Biochemist: The site on this ArdB family protein from Enterobacterales mixes oily side chains with hydroxyls and amides. How does a small helical binder cover the former while satisfying the latter?

The target sequence: MANIVTAKIYGPAQKMRFLPYAFAEFYLQAENYVCSFMKKYAVGYDGGCWEYITYENGACAFIAPDGYQLTLPNYFDEPVSAKEAGIIVALYAYSHFCCVAFERGWQPSAITRCGTLPKRSRRSHRAVFFGQ

The starting minibinder, 69 residues long: MSFWENLGDFVKQDFKKFAGNPDFLIAYLERVYSLLEVASDDDDDPDDDDARDFLDFIKKLRDNVKKRR

Modelled complex:
């Protein structure tokens, strides 16, 4: 039985409302990462219309244009739905940008704003990424 | 290797990398946990034991780090 309620779905035109919320200082890089990931691992990927989704548990993910056969470097090779692909790419992107932020000595707030919204001081860290 | 086994290895590697910064580790694990909750909920088999075991593992790991902060 499902426990996770969709909070909002963003269409392609609302990308710039979603990406800074979900990926904070890495919002431009997140888009590039998603494209590169899908080109590399999703069989037959040739672009398409992405959507963006937030959930009431604080999760922020993508909805891919379609379902795909994903062939990941860890020998995963299975068909996934558009939502499953979107969740997988979000996990990989988040891990990647956490590693980048950690190596740079940045604060955790540089990685994402979702799930941390009540704290005012985090909003004041909307600094533009200059050393990306 | 199964999807959930791969994610376990993936998270263990990231945990090792962030081990010296509990605030970073907590932020990372909270994001992973929330996404995995959605993934397990979207599964056509809601009784998937591997997904539930992995979610429990991530939750315990996060809570353990919070206790030590």
């Amino acid at each position: 039985m499902a426990n996770i309620v969709t909070a909002k779905i963003y269409g392609p035109a609302q990308k710039m409302r979603f990406l800074p919320y979900a990926f904070a200082e890495f919002y431009l890089q997140a888009e590039n990462y998603v494209c590169s990931f899908m080109k590399k691992y999703a069989v037959g990927y040739d672009g398409g219309c992405w959507e963006y989704i937030t959930y009431e548990n604080g999760a922020c993910a993508f909805i891919a244009p379609d379902g795909y056969q994903l062939t990941l470097p860890n020998y995963f090779d299975e068909p996934v739905s558009a939502k499953e692909a979107g969740i997988i790419v979000a996990l990989y992107a988040y891990s990647h940008f956490c590693c980048v932020a950690f190596e740079r000595g940045w604060q955790p707030s540089a990685i994402t704003r979702c799930g941390t919204l009540p704290k005012r001081s985090r909003r004041s860290h909307r600094a533009v990424f200059f050393g990306q | 290797m199964s999807f959930w086994e791969n994610l376990g290895d993936f998270v263990k590697q990231d945990f090792k990398k962030f081990a010296g910064n509990p605030d970073f580790l907590i932020a990372y694990l909270e994001r992973v946990y929330s996404l995995l909750e959605v993934a397990s909920d979207d599964d056509d088999d809601p009784d998937d034991d591997d997904a539930r075991d992995f979610l429990d593992f991530i939750k315990k790991l996060r809570d353990n780090v919070k206790k030590r902060r």

Structural biologist: We can compare variants with the reference, the best design so far. All structures and binding effects here are computed, not measured.

Biochemist: Take Phe10→Asn, in the binder's first helix.

Structural biologist: It is predicted to be tolerated, and the reference stays. Phe10 rests against target Tyr92 and Ser95. Asparagine loses Ser95 but hydrogen-bonds to Tyr92, which may compensate.

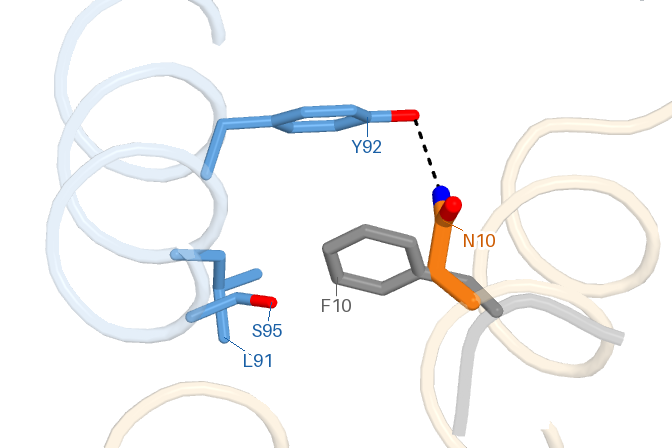
Phe10→Asn beside target Leu91, Tyr92 and Ser95, with the old side chain gray, the new one orange and target residues blue. Here and below, any dashes link polar atoms that lie close in one sampled model; the text counts only contacts that most of the models share.

Biochemist: And Tyr28→Phe, in the second helix?

Structural biologist: The modelled interaction gets weaker. Either ring lies against target Tyr94, Ser95 and Cys98, so those contacts don't explain the cost of removing the hydroxyl. Tyrosine stays.

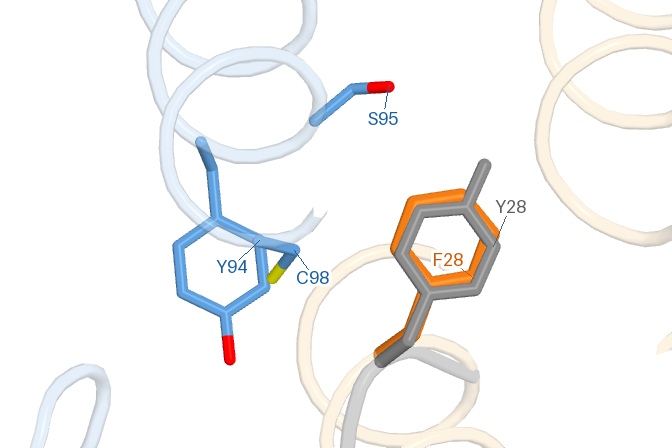
Tyr28→Phe with target Tyr94, Ser95 and Cys98.

Biochemist: What about Asn6→Ala, in the first helix?

Structural biologist: Predicted binding is essentially unchanged, so it isn't adopted. Hydrogen bonds to target Asn74 and Tyr92 disappear, and alanine only grazes Asn74. Those bonds may be worth little more than bonds to water.

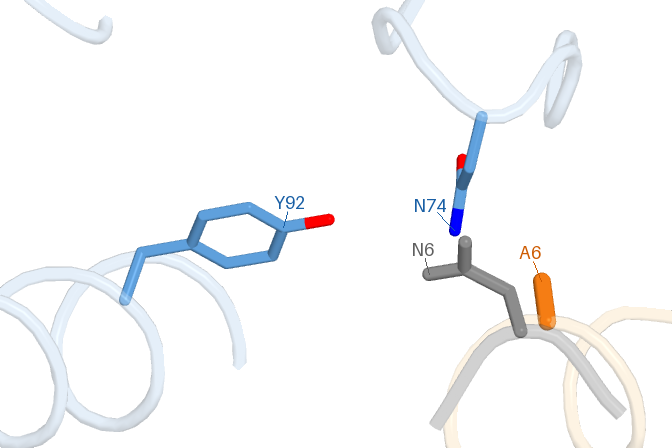
Asn6→Ala with target Asn74 and Tyr92.

Biochemist: What does Val32→Ser do in the second helix?

Structural biologist: This variant is predicted to bind more tightly and becomes the reference. Both side chains merely brush target Leu91, offering no local explanation. Binder Phe3 shifts from target Phe76 toward Glu84 and Ile87, and the binder's Met1 reaches Phe76, so the helices may sit differently.

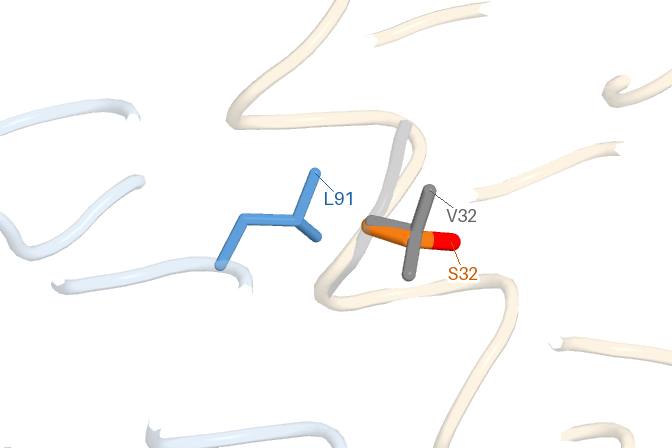
Val32→Ser near target Leu91.

Biochemist: Further along that helix, Val38→Ala?

Structural biologist: A predicted loss, so valine remains. It touches target Ile4, Tyr55 and Ile87, whereas alanine reaches only Tyr55. Binder Ala39 picks up Ile87, but binder Asp41 loses Ile4. Thinner nonpolar packing is a plausible cause.

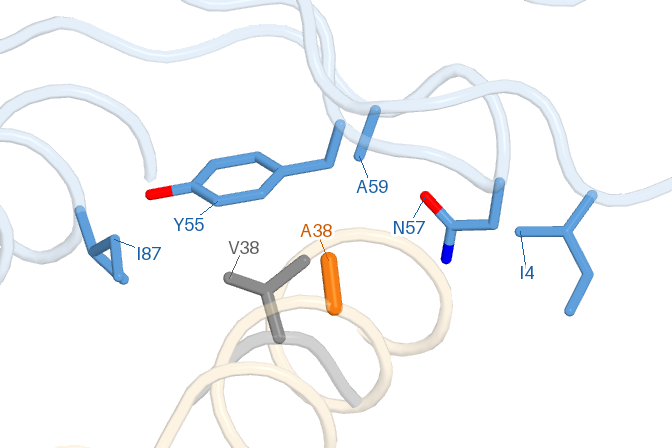
Val38→Ala with target Ile4, Tyr55 and Ile87.

Biochemist: What happens with Asp41→Pro, in the following loop?

Structural biologist: The modelled interaction gets stronger, and this is the new reference. Aspartate contacts target Asn3 and Ile4, hydrogen-bonding to the latter's backbone. Proline hardly meets the target's Met1, though binder Asp43 now bonds to that residue's backbone. Stiffening the acidic loop or removing a charge might help; the contacts don't settle it.

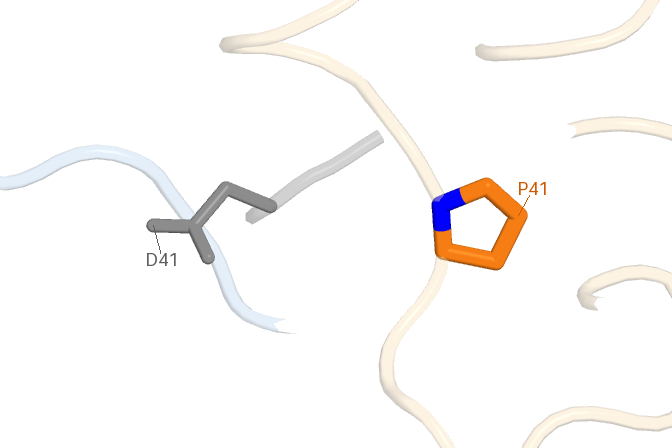
Asp41→Pro, with the old binder laid onto the new pose and no target residue close enough to draw.

Biochemist: Back in the first helix, Lys17→His?

Structural biologist: It makes no real difference to predicted binding, and lysine stays. Histidine keeps the contact with target Cys99 and adds Phe102, but a wider footprint need not be a better one.

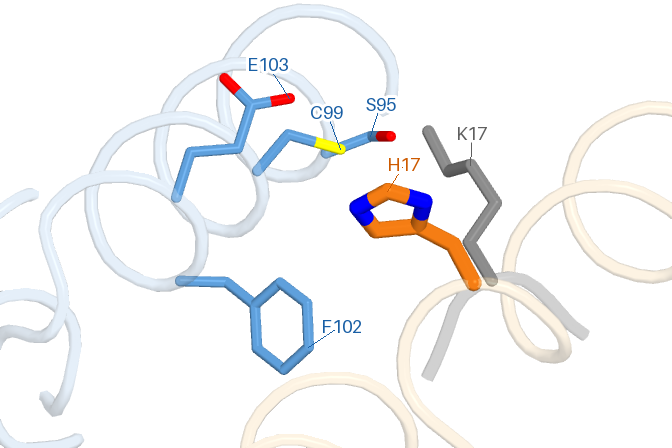
Lys17→His with target Cys99 and Phe102.

Biochemist: How does Val38→Ala fare in the present reference?

Structural biologist: Here it is predicted to be tolerated, though not carried forward. Alanine again keeps target Tyr55 and loses Ile4. This time valine has no contact with target Ile87 to begin with, so there may be less to give up.

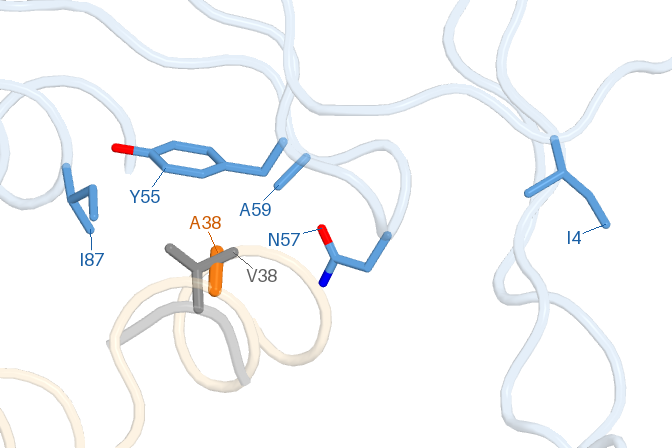
Val38→Ala with target Ile4, Tyr55 and Ile87.

Biochemist: And Phe10→Asn in this background?

Structural biologist: Now it is predicted to bind far more weakly, and phenylalanine stays. The ring here covers target Leu91 as well as Tyr92 and Ser95. Asparagine still bonds to Tyr92, but that probably cannot repay the lost leucine packing. Tolerance in one background needn't transfer to another.

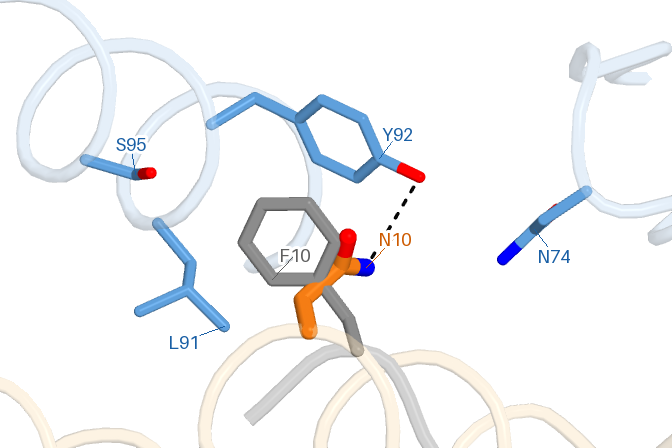
Phe10→Asn with target Leu91, Tyr92 and Ser95.

Biochemist: What of Met1→Glu, at the binder's tip?

Structural biologist: The modelled interaction holds steady, as does the reference. Methionine leans on target Phe76, while glutamate only skims Asn74, Phe76 and Glu78. A mobile terminus probably contributes little either way.

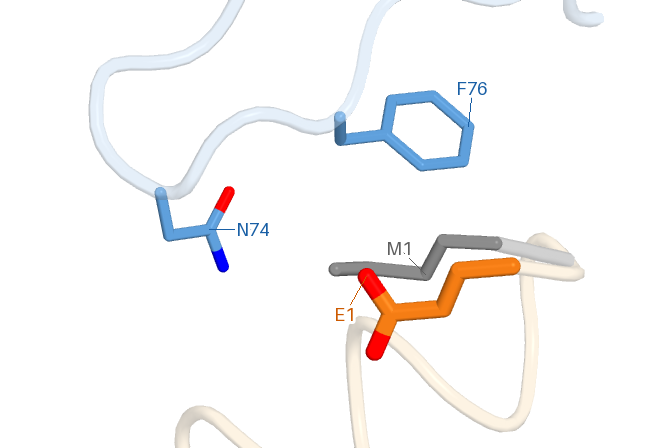
Met1→Glu near target Asn74 and Phe76.

Biochemist: And Ser40→Asn, in the binder's loop?

Structural biologist: That is predicted to be damaging, so serine is kept. It nestles against the target's Met1, whereas asparagine finds no lasting partner. The larger amide may fit less well there.

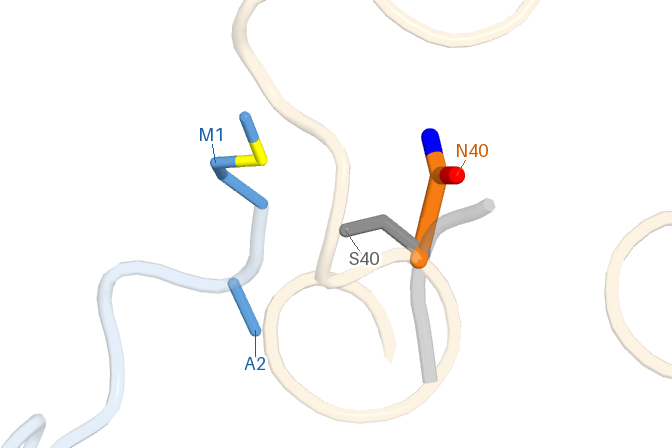
Ser40→Asn near target Met1 and Ala2.

Biochemist: How about Leu35→Lys, in the second helix?

Structural biologist: A large predicted loss, and leucine stays. It sits among target Ile87, Ala90 and Leu91. The variant cannot be placed reliably, so its contacts are unknown, but burying a charge among those nonpolar groups would presumably be costly.

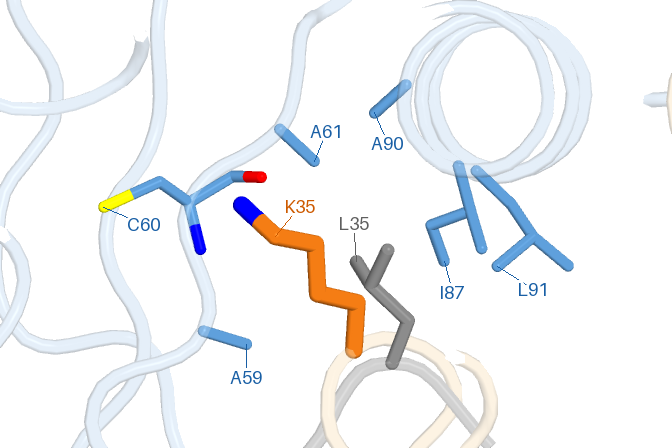
Leu35→Lys, with the variant laid onto the earlier design's pose beside target Ile87, Ala90 and Leu91.

Biochemist: One helical turn earlier, Arg31→Met?

Structural biologist: The replacement is predicted to be advantageous and joins the reference. Arginine hydrogen-bonds to the backbone of target Gly58 and touches Tyr94, Thr112 and Cys114. Methionine gives up Gly58 and Cys114, keeps Tyr94 and Thr112, and adds Ile111. A flexible, uncharged chain seems to suit this partly oily surface better.

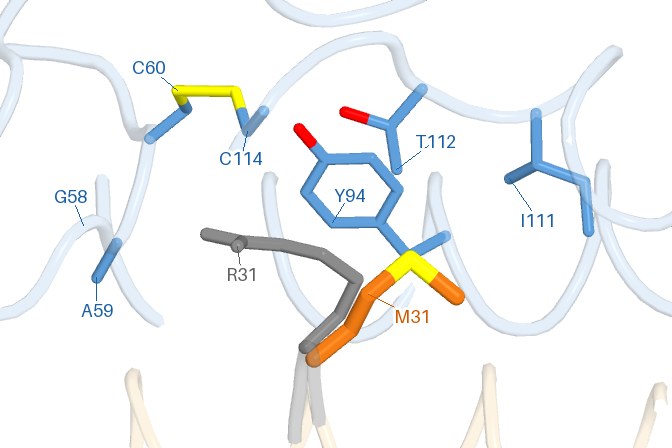
Arg31→Met with target Gly58, Tyr94, Ile111, Thr112 and Cys114.

Biochemist: What follows from Leu7→Asn, in the first helix?

Structural biologist: The modelled interaction gets much weaker, so the reference stands. Leucine fits against target Ile88 and Leu91; asparagine makes only glancing contact with Ile88 and Tyr92. Although similar in size, its amide is probably a poor partner for hydrocarbon.

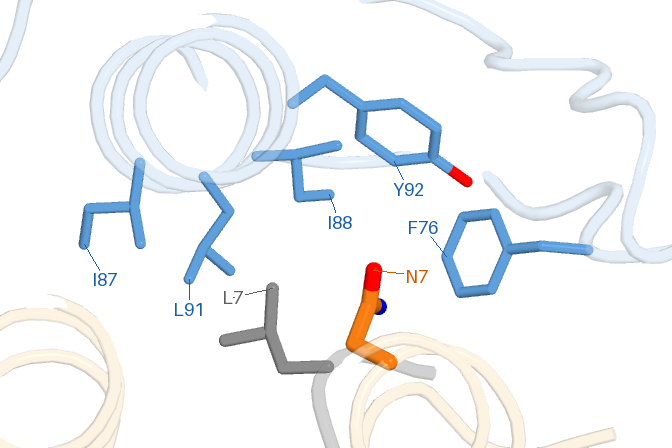
Leu7→Asn with target Ile88, Leu91 and Tyr92.

Biochemist: And Ser34→Arg, in the second helix?

Structural biologist: Neither a predicted gain nor a loss, and serine remains. Both residues touch target Ala59 and bond through their own backbone to Asn57. Arginine adds hydrogen bonds to the backbones of target Asn57 and Gly115, but immobilizing and dehydrating its long side chain may cancel the benefit.

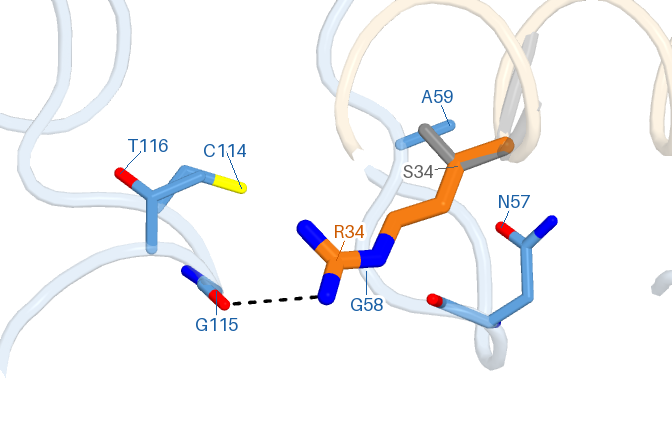
Ser34→Arg with target Asn57, Ala59 and Gly115.

Biochemist: Near the start of that helix, Phe24→Gln?

Structural biologist: This variant is predicted to bind more weakly and is set aside. The ring lies among target Cys98, Ala101, Phe102, Trp106, Gln107, Pro108 and Ile111. Glutamine retains Phe102 and bonds to the backbone of Cys98, apparently too little to replace such broad packing.

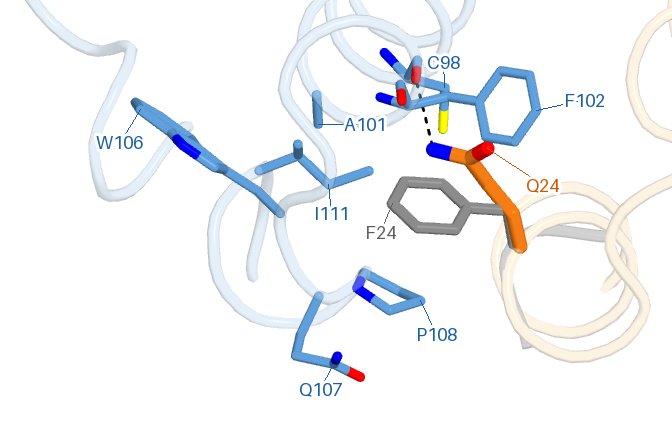
Phe24→Gln with target Cys98, Phe102, Trp106, Pro108 and Ile111.

Biochemist: Which design comes out best overall?

Structural biologist: The one carrying Arg31→Met/Val32→Ser/Asp41→Pro. It is predicted to bind far more tightly than the starting design, with a confidently modelled interface.

Its sequence: MSFWENLGDFVKQDFKKFAGNPDFLIAYLEMSYSLLEVASPDDDDPDDDDARDFLDFIKKLRDNVKKRR

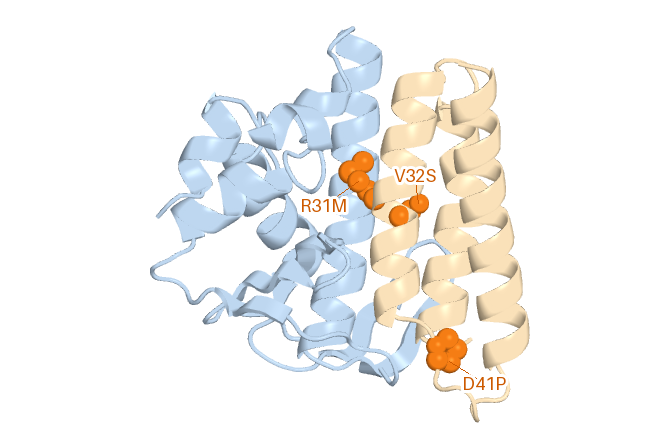
The final complex, with the target pale blue, the binder pale orange and side chains that differ from the start as orange spheres.

Biochemist: So what does this target want from a binder?

Structural biologist: The predictions favor nonpolar cover along the target helix running from Ile87 to Phe102. On the binder, that means leucines at 7 and 35 and phenylalanine at 10 around target Leu91, phenylalanine at 24 by target Phe102 and Pro108, and methionine at 31 against target Tyr94 and Ile111. They also prefer binder Tyr28, Ser32, Ser40 and Pro41, for less certain reasons. Binder positions 1, 6, 17 and 34 accept the replacements tried, while the value of Val38 depends on its background.

They argue against putting amides or charges where leucines and aromatic rings pack, and against trusting extra hydrogen bonds to make up for lost nonpolar contact.